Substitutions in an antibody Fv modelled against an AlpA family phage regulatory protein

The binder covered a surface formed by two helical segments and the loops that follow them, on an AlpA family phage regulatory protein from Betaproteobacteria. This surface mixed charged and polar side chains with exposed backbone and nonpolar proline rings.

Target sequence: MMDKLKLYLDMPELIIATTLAETTIQKMIRDNEFPAPRQIAGRRVGWLVDEVKEWARTRPKSELPPPPNTGAKKPGRGRPQSPRDDQKGA

Starting Fv: VH: EVQLVESGGGLIQPGGSLRLSCAASGFTFSSYAMSWVRQAPGKGLEWVSVIYLDGSTKYADSVKGRFTISRDNSKNTLYLQMSSLRAEDTAVYYCARDRLRRLDYWGQGTMVTVSS VL: DIQMTQSPFTLSASVGDRVTITCRASQSISNYLNWYQQKPGKAPKLLIYASDFLQSGVPSRFSGSESGTDFTLTISSLQPEDFATYYCQQYYSKSFTFGQGTKVEIK

The two are predicted to dock like this:
Amino acid sequence: MMDKLKLYLDMPELIIATTLAETTIQKMIRDNEFPAPRQIAGRRVGWLVDEVKEWARTRPKSELPPPPNTGAKKPGRGRPQSPRDDQKGA
Amino acid sequence: EVQLVESGGGLIQPGGSLRLSCAASGFTFSSYAMSWVRQAPGKGLEWVSVIYLDGSTKYADSVKGRFTISRDNSKNTLYLQMSSLRAEDTAVYYCARDRLRRLDYWGQGTMVTVSS
Amino acid sequence: DIQMTQSPFTLSASVGDRVTITCRASQSISNYLNWYQQKPGKAPKLLIYASDFLQSGVPSRFSGSESGTDFTLTISSLQPEDFATYYCQQYYSKSFTFGQGTKVEIK
Repeated sequence: MMDKLKLYLDMPELIIATTLAETTIQKMIRDNEFPAPRQIAGRRVGWLVDEVKEWARTRPKSELPPPPNTGAKKPGRGRPQSPRDDQKGA
Repeated sequence: EVQLVESGGGLIQPGGSLRLSCAASGFTFSSYAMSWVRQAPGKGLEWVSVIYLDGSTKYADSVKGRFTISRDNSKNTLYLQMSSLRAEDTAVYYCARDRLRRLDYWGQGTMVTVSS
Repeated sequence: DIQMTQSPFTLSASVGDRVTITCRASQSISNYLNWYQQKPGKAPKLLIYASDFLQSGVPSRFSGSESGTDFTLTISSLQPEDFATYYCQQYYSKSFTFGQGTKVEIK
């Protein structure tokens, strides 16, 4: 009945929940860009679900370029310009 | 209740040294980055320095090489060692809890006056 | 360094007015912008983080928005306790920078 009330994530759950690799999460914690874990008992640590959710909600929108025909600032490349995917998405 | 209390400000001559302290309570001090921010009289805010959970640090260019931020997690205390002080270092110095690069709690500030 | 340019420097308004304050970044900073309120003789208080997220305990008359490198703090109906100086702060860089501040004064 109370199984949907989850207070903490462990690292494997955090990787699944965020789609980030462990090494990325650890770097973001060091850089003050991801919530630090809480000590739960002894050496066990966990991440408060509410802190992770708040972090997730505040992620900026993606800066990936729109589909192809807007990325033409770079000098020509050895690879042929993507025939469709770079320009198709336009 | 999160509290941050700065101390150690005062009047000092140019070229002098001073150490500021910030006593923290009401939260797990070792779980947060901490920053110093200063404000010259009648002027705006200027970030000074940050210390992260792993002890790494970052400084504003205006103080780099002259100021050292440090922390003692066993005493819940943040420090700013200031040396080679200049008139332009005259300011109220605030410590602030740095949660995900948000300065979400601030102390009352301590005044440092650098004057001949 | 990322420069943050606030405007106006001073703003006169009456209780009940809608107030807007603008902050422009010298480069793209995504949504990595905070707003602070400072009353005379007091420490700053965080109002808004991530450009438009309200800090806990801050009244809902405060809101933030962004368009490109322009960021806006809005007070929908100014109250007597809102007369203060407001600062933006970018946190895109590990070296934070603040805007110069906007003083909101009673008209």

Residues are numbered sequentially along each chain, not by an antibody scheme. Binder residues carry the prefix VH or VL, and unprefixed residues belong to the target. At the start, VH lay mainly over Asp31 to Pro35 and reached Glu54, while VL lay mainly along Glu54 to Pro60. Every structure and every effect on binding came from computational prediction, and none was measured. Each mutant was compared with its parent, the best design up to that point.

(1) VH Leu100 to Asn in CDR-H3 was combined with VL Tyr32 to Asp in CDR-L1, and the modelled interface deteriorated sharply. In the parent, the leucine lay against Glu33, Phe34 and Pro35, with its backbone hydrogen-bonded to Asn32, and the tyrosine rested on Pro60. The mutant could not be placed reliably on the target. Loss of nonpolar packing was a plausible cause, but neither substitution could be singled out.

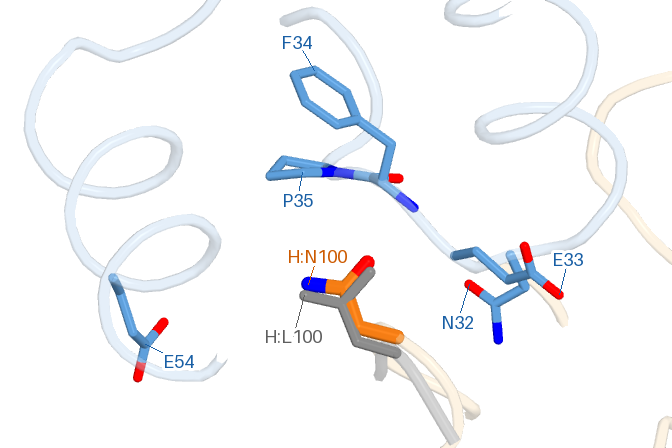
VH Leu100 to Asn near Asn32 to Pro35 and Glu54, with the old side chain gray, the new one orange and target residues blue. Each close-up shows one of several predicted models, with close polar atoms joined by dashes; the description keeps to bonds found in a majority of the models.

(2) VH Leu100 to Val left the modelled interface essentially unchanged. Although the binder shifted, valine kept the backbone hydrogen bond to Asn32 and the packing from Glu33 to Pro35. A shorter aliphatic side chain apparently sufficed for this loop but offered no advantage, so the starting design remained the parent.

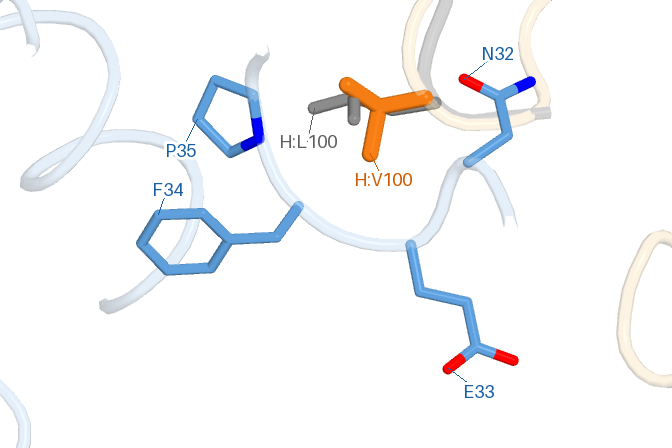
VH Leu100 to Val beside Asn32 to Pro35, with the old binder superimposed on the new pose.

(3) With VH Ala33 to Val in CDR-H1 and VH Leu53 to Arg in CDR-H2, the modelled interface improved. Valine sat against Asn32, as alanine had. The leucine had only grazed Ala36, whereas the longer, polar arginine hydrogen-bonded to the backbone of Ile29. The binder moved, and VH Asp98 lost its backbone hydrogen bond to Asn32. The new bond or a closer fit by valine may have outweighed that loss, and both substitutions were carried forward.

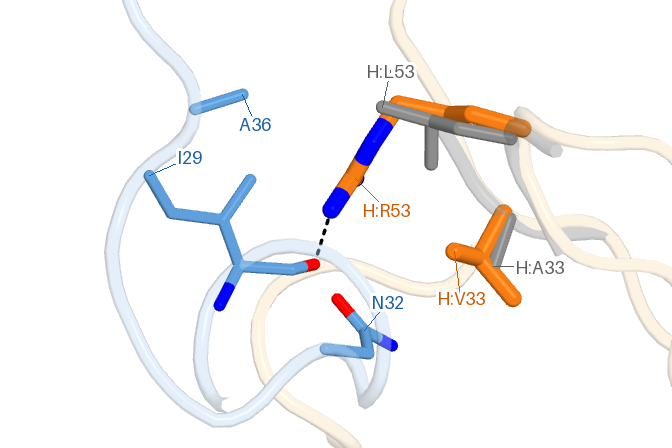
VH Leu53 to Arg and VH Ala33 to Val near Ile29, Asn32 and Ala36, with the old binder overlaid on the new pose.

(4) VH Arg102 to Glu, in CDR-H3, caused a large deterioration of the modelled interface. Arginine had formed a salt bridge with Glu54, while glutamate found no stable partner. In the shifted pose, VH Leu100 lost its bond to Asn32 and its contact with Glu33, and VL Tyr49 came away from Thr58. The charge reversal probably turned attraction to Glu54 into repulsion.

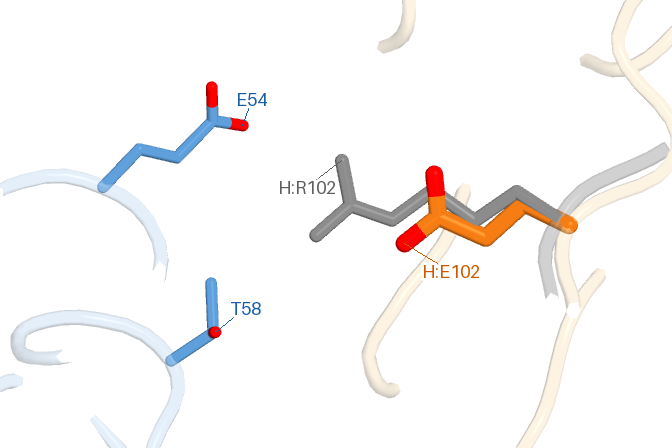
VH Arg102 to Glu, shown with Glu54 and Thr58.

(5) VH Val33 to Tyr was paired with VL Ser30 to Asp in CDR-L1, and the modelled interface deteriorated markedly. Tyrosine still touched Asn32 and added hydrogen bonds to the backbone of Arg30 and Asn32, but the binder moved and VH Tyr52 lost its packing against Asn32. Aspartate, like serine, lay on Pro60. Crowding by the ring or the added charge may have cost more than the new bonds gave.

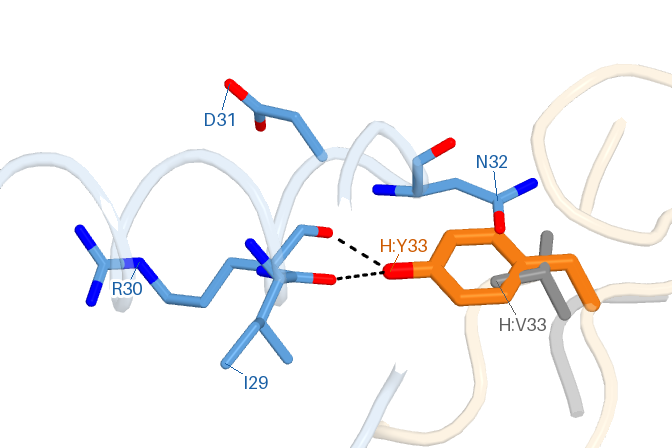
VH Val33 to Tyr beside Ile29 to Asn32.

(6) VH Thr28 to Asp in CDR-H1, together with VL Tyr32 to Ser, made no appreciable difference to the modelled interface. Neither side chain at VH 28 steadily touched the target. The tyrosine had hydrogen-bonded to Arg59 and covered Pro60 in this parent, and serine did neither. Those contacts therefore seemed dispensable, unless the aspartate compensated indirectly. The parent was retained.

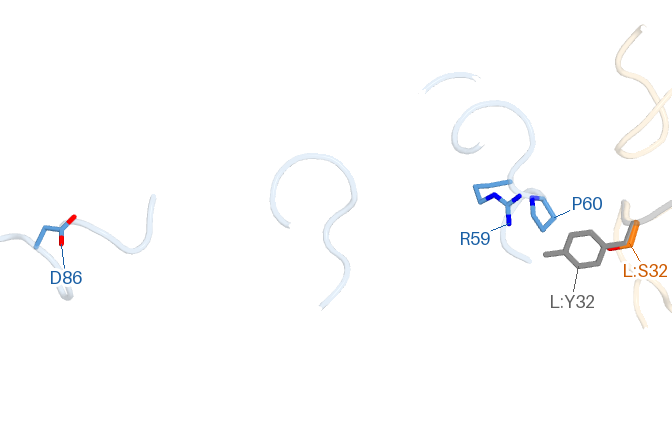
VL Tyr32 to Ser, shown with Arg59, Pro60 and Asp86.

(7) In the mutant carrying VH Val33 to Ile and VL Asn31 to Asp, the modelled interface deteriorated greatly. Isoleucine stayed against Asn32. In CDR-L1, aspartate kept the contact with Pro60 but lost the hydrogen bond to the Thr58 backbone, presumably because a carboxylate cannot donate one as an amide can. As the pose changed, VH Tyr52 left Asn32 and VH Arg101 met it, while VL Ser30 parted from Pro60 and VL Tyr32 lost its bond to Arg59. Either substitution could have been responsible.

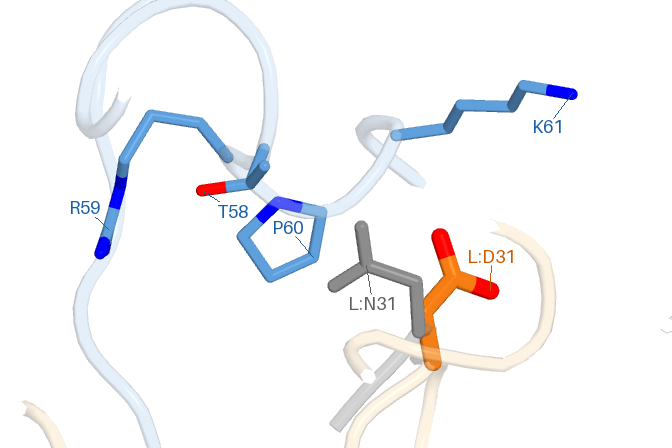
VL Asn31 to Asp alongside Thr58 to Lys61.

(8) VH Arg99 to Tyr, in CDR-H3, improved the modelled interface. A salt bridge to Glu54 gave way, with a shift in pose, to a hydrogen bond and packing with Glu51. VH Arg102 already paired with Glu54, so a ring and hydroxyl engaging the neighbouring helical turn may have been worth more than another positive charge. This mutant became the parent.

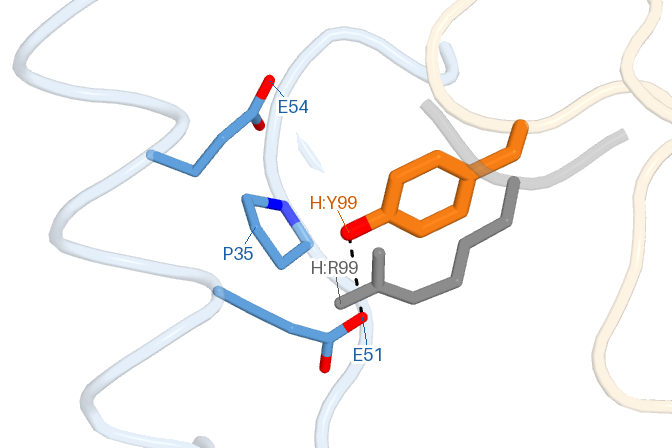
VH Arg99 to Tyr near Pro35, Glu51 and Glu54.

(9) After VH Arg101 to Leu, in CDR-H3, the modelled interface deteriorated. Arginine had hydrogen-bonded to the Asp31 backbone and lain against Glu33 in a salt bridge. Leucine merely packed against Asn32, and VL Lys94 in CDR-L3 lost its packing with Asp31. A nonpolar side chain seemed poorly matched to this acidic, polar stretch.

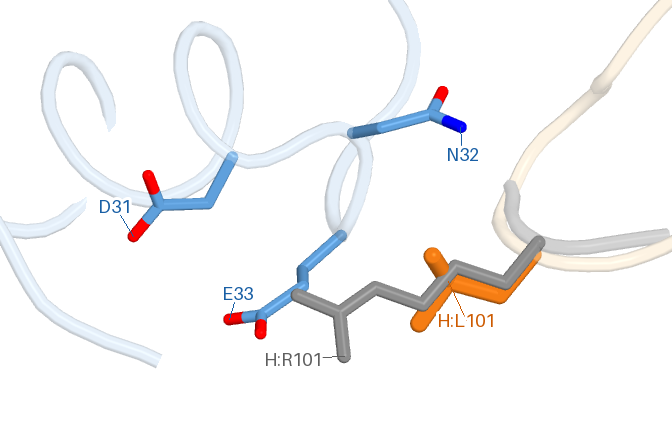
VH Arg101 to Leu beside Asp31, Asn32 and Glu33.

(10) VH Asp98 to Ile, VH Tyr99 to Phe and VH Leu100 to Lys were made together, and the modelled interface deteriorated severely. No dependable pose emerged. The substitutions removed the side-chain groups able to hydrogen-bond to Asn32 and Glu51, and put a charge where leucine had met Phe34 and Pro35. Any of these changes might have contributed.

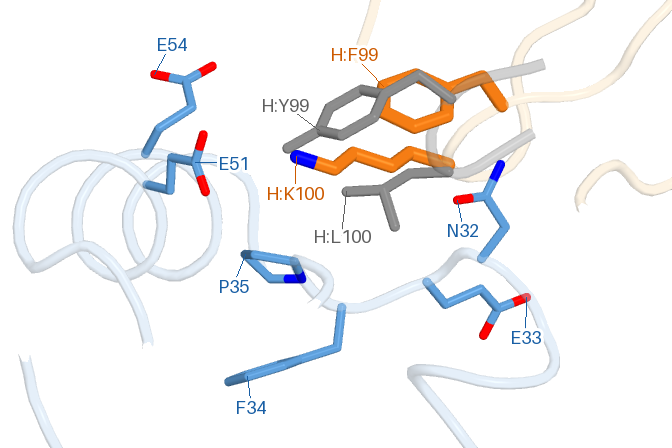
VH Leu100 to Lys and VH Tyr99 to Phe, shown with Asn32 to Pro35, Glu51 and Glu54.

(11) VH Leu100 to Phe led to a steep deterioration in the modelled interface. The backbone bond to Asn32 and the contact with Pro35 survived, but the ring lay against Asn32 and Trp55 instead of Glu33 and Phe34. The binder shifted, bringing VH Arg101 against Asn32. Since valine had been tolerated, phenylalanine was probably too bulky for the site.

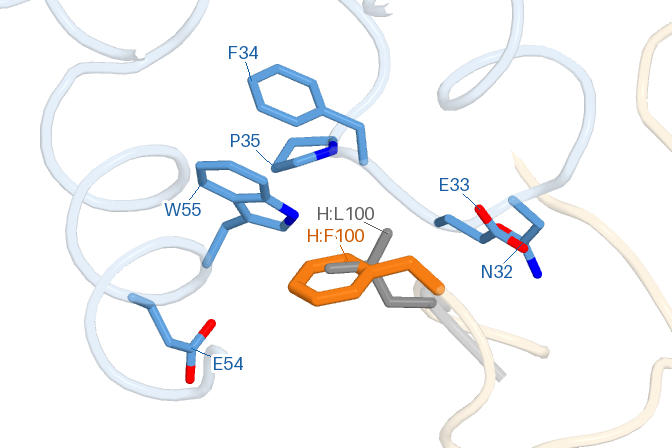
VH Leu100 to Phe near Asn32 to Pro35, Glu54 and Trp55.

(12) When VH Asp98 to Gln accompanied VH Arg102 to Gln, the modelled interface deteriorated substantially. The hydrogen bond from VH 98 to Asn32 dwindled to a glancing contact, and the salt bridge to Glu54 disappeared. In the altered pose, VL Tyr49 no longer packed against Glu54, although VH Arg53 gained a hydrogen bond to Asn32. The result agreed with a need for positive charge at VH 102, as mutant 4 had suggested, without isolating it.

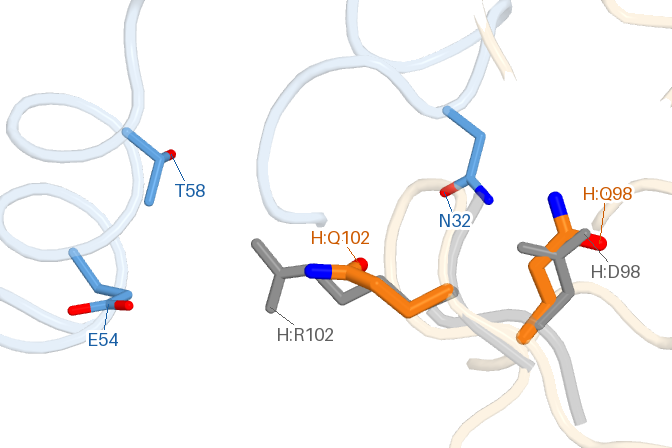
VH Asp98 to Gln and VH Arg102 to Gln, shown with Asn32, Glu54 and Thr58.

(13) With VH Arg101 to His, the modelled interface held about level, and the parent was kept. Histidine gave up the Glu33 salt bridge but hydrogen-bonded to the backbone of Asp31 and Asn32 and packed against Asn32. A shift also brought VH Arg53 onto Ala36. Set beside the leucine mutant, this suggested that hydrogen bonding to the target backbone mattered more here than the salt bridge.

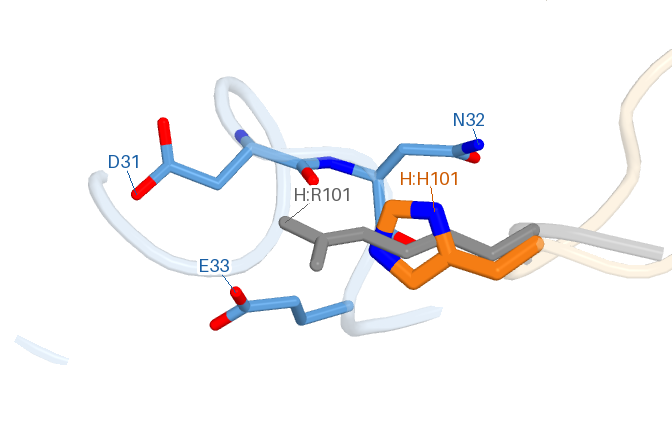
VH Arg101 to His beside Asp31, Asn32 and Glu33.

(14) VH Leu100 to Val, VL Tyr49 to Phe in the framework and VL Phe53 to Leu in CDR-L2 together improved the modelled interface, and all were adopted. Valine preserved the contacts from Asn32 to Pro35. VL Phe49, lacking a hydroxyl, lost the hydrogen bond to Glu54 but still lay against Glu54 and Thr58, and VL Leu53 kept the packing with Arg57 and Thr58. The pose shifted, and VL Ser30 left Pro60. These contacts did not explain the gain. Valine alone had been neutral in an earlier parent, which hinted at the VL substitutions or a combined effect.

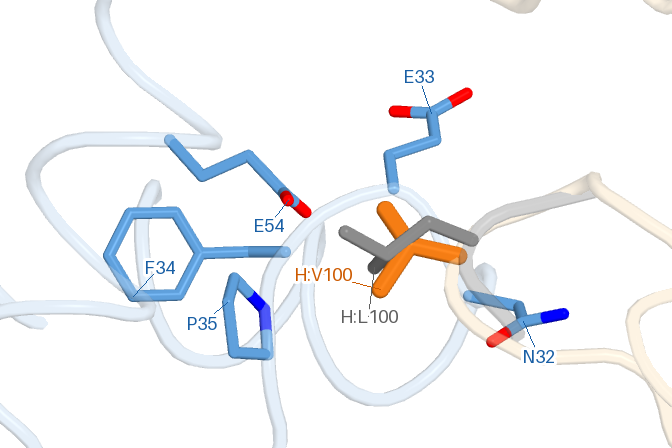
VH Leu100 to Val near Asn32 to Pro35 and Glu54.

(15) VH Arg101 to Pro made the modelled interface deteriorate sharply. Proline only brushed Asn32, the interactions with Asp31 and Glu33 vanished, and VL Lys94 again lost its packing with Asp31. Proline cannot donate a hydrogen bond and also constrains the backbone, which may explain why the penalty was larger than for leucine.

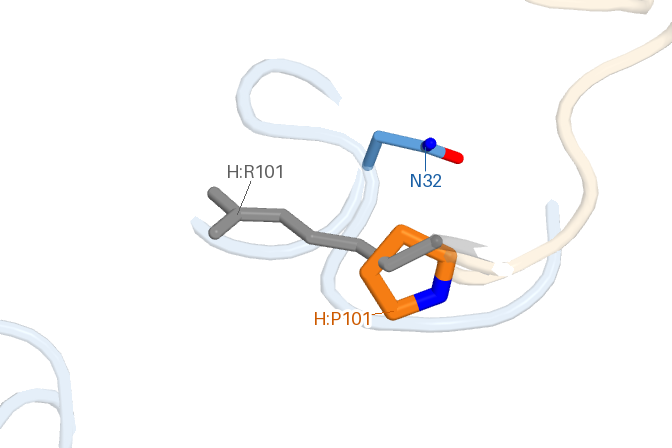
VH Arg101 to Pro near Asn32, with the old binder superimposed on the new pose.

Mutant 14 was the best design overall, with a confidently modelled interface that was greatly improved over the start. It carried VH Ala33 to Val, VH Leu53 to Arg, VH Arg99 to Tyr, VH Leu100 to Val, VL Tyr49 to Phe and VL Phe53 to Leu.

Final Fv: VH: EVQLVESGGGLIQPGGSLRLSCAASGFTFSSYVMSWVRQAPGKGLEWVSVIYRDGSTKYADSVKGRFTISRDNSKNTLYLQMSSLRAEDTAVYYCARDYVRRLDYWGQGTMVTVSS VL: DIQMTQSPFTLSASVGDRVTITCRASQSISNYLNWYQQKPGKAPKLLIFASDLLQSGVPSRFSGSESGTDFTLTISSLQPEDFATYYCQQYYSKSFTFGQGTKVEIK

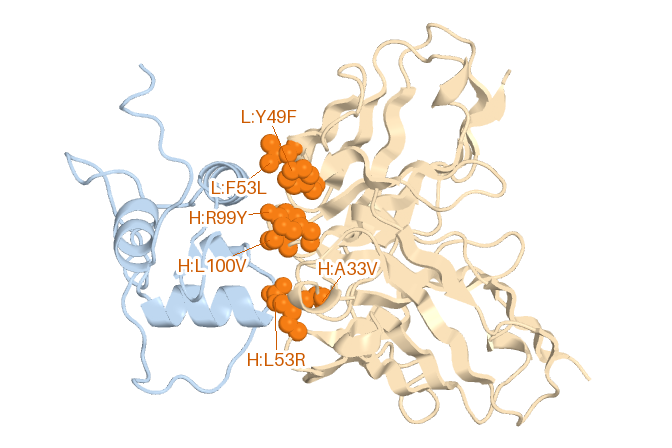
The whole final complex, with the target pale blue, the binder pale orange and side chains that differ from the start as orange spheres.

The predictions favored a binder anchored by CDR-H3, with arginine at VH 102 facing Glu54, tyrosine at VH 99 reaching Glu51, valine or leucine at VH 100 against Glu33 to Pro35, and a donor such as arginine or histidine at VH 101 for the Asp31 backbone. Support for the surrounding positions came only from combined substitutions. It pointed to VH Val33 and VH Asp98 at Asn32, VH Arg53 and VL Asn31 bonding to the backbone of Ile29 and Thr58 respectively, and nonpolar side chains at VL 49 and VL 53 along the helix from Glu54 to Thr58. The predictions disfavored an acid at VH 102, phenylalanine at VH 100, and leucine or proline at VH 101. Less certainly, they also disfavored polar or charged residues at VH 100, side chains larger than valine at VH 33, and aspartate at VL 30 or VL 31.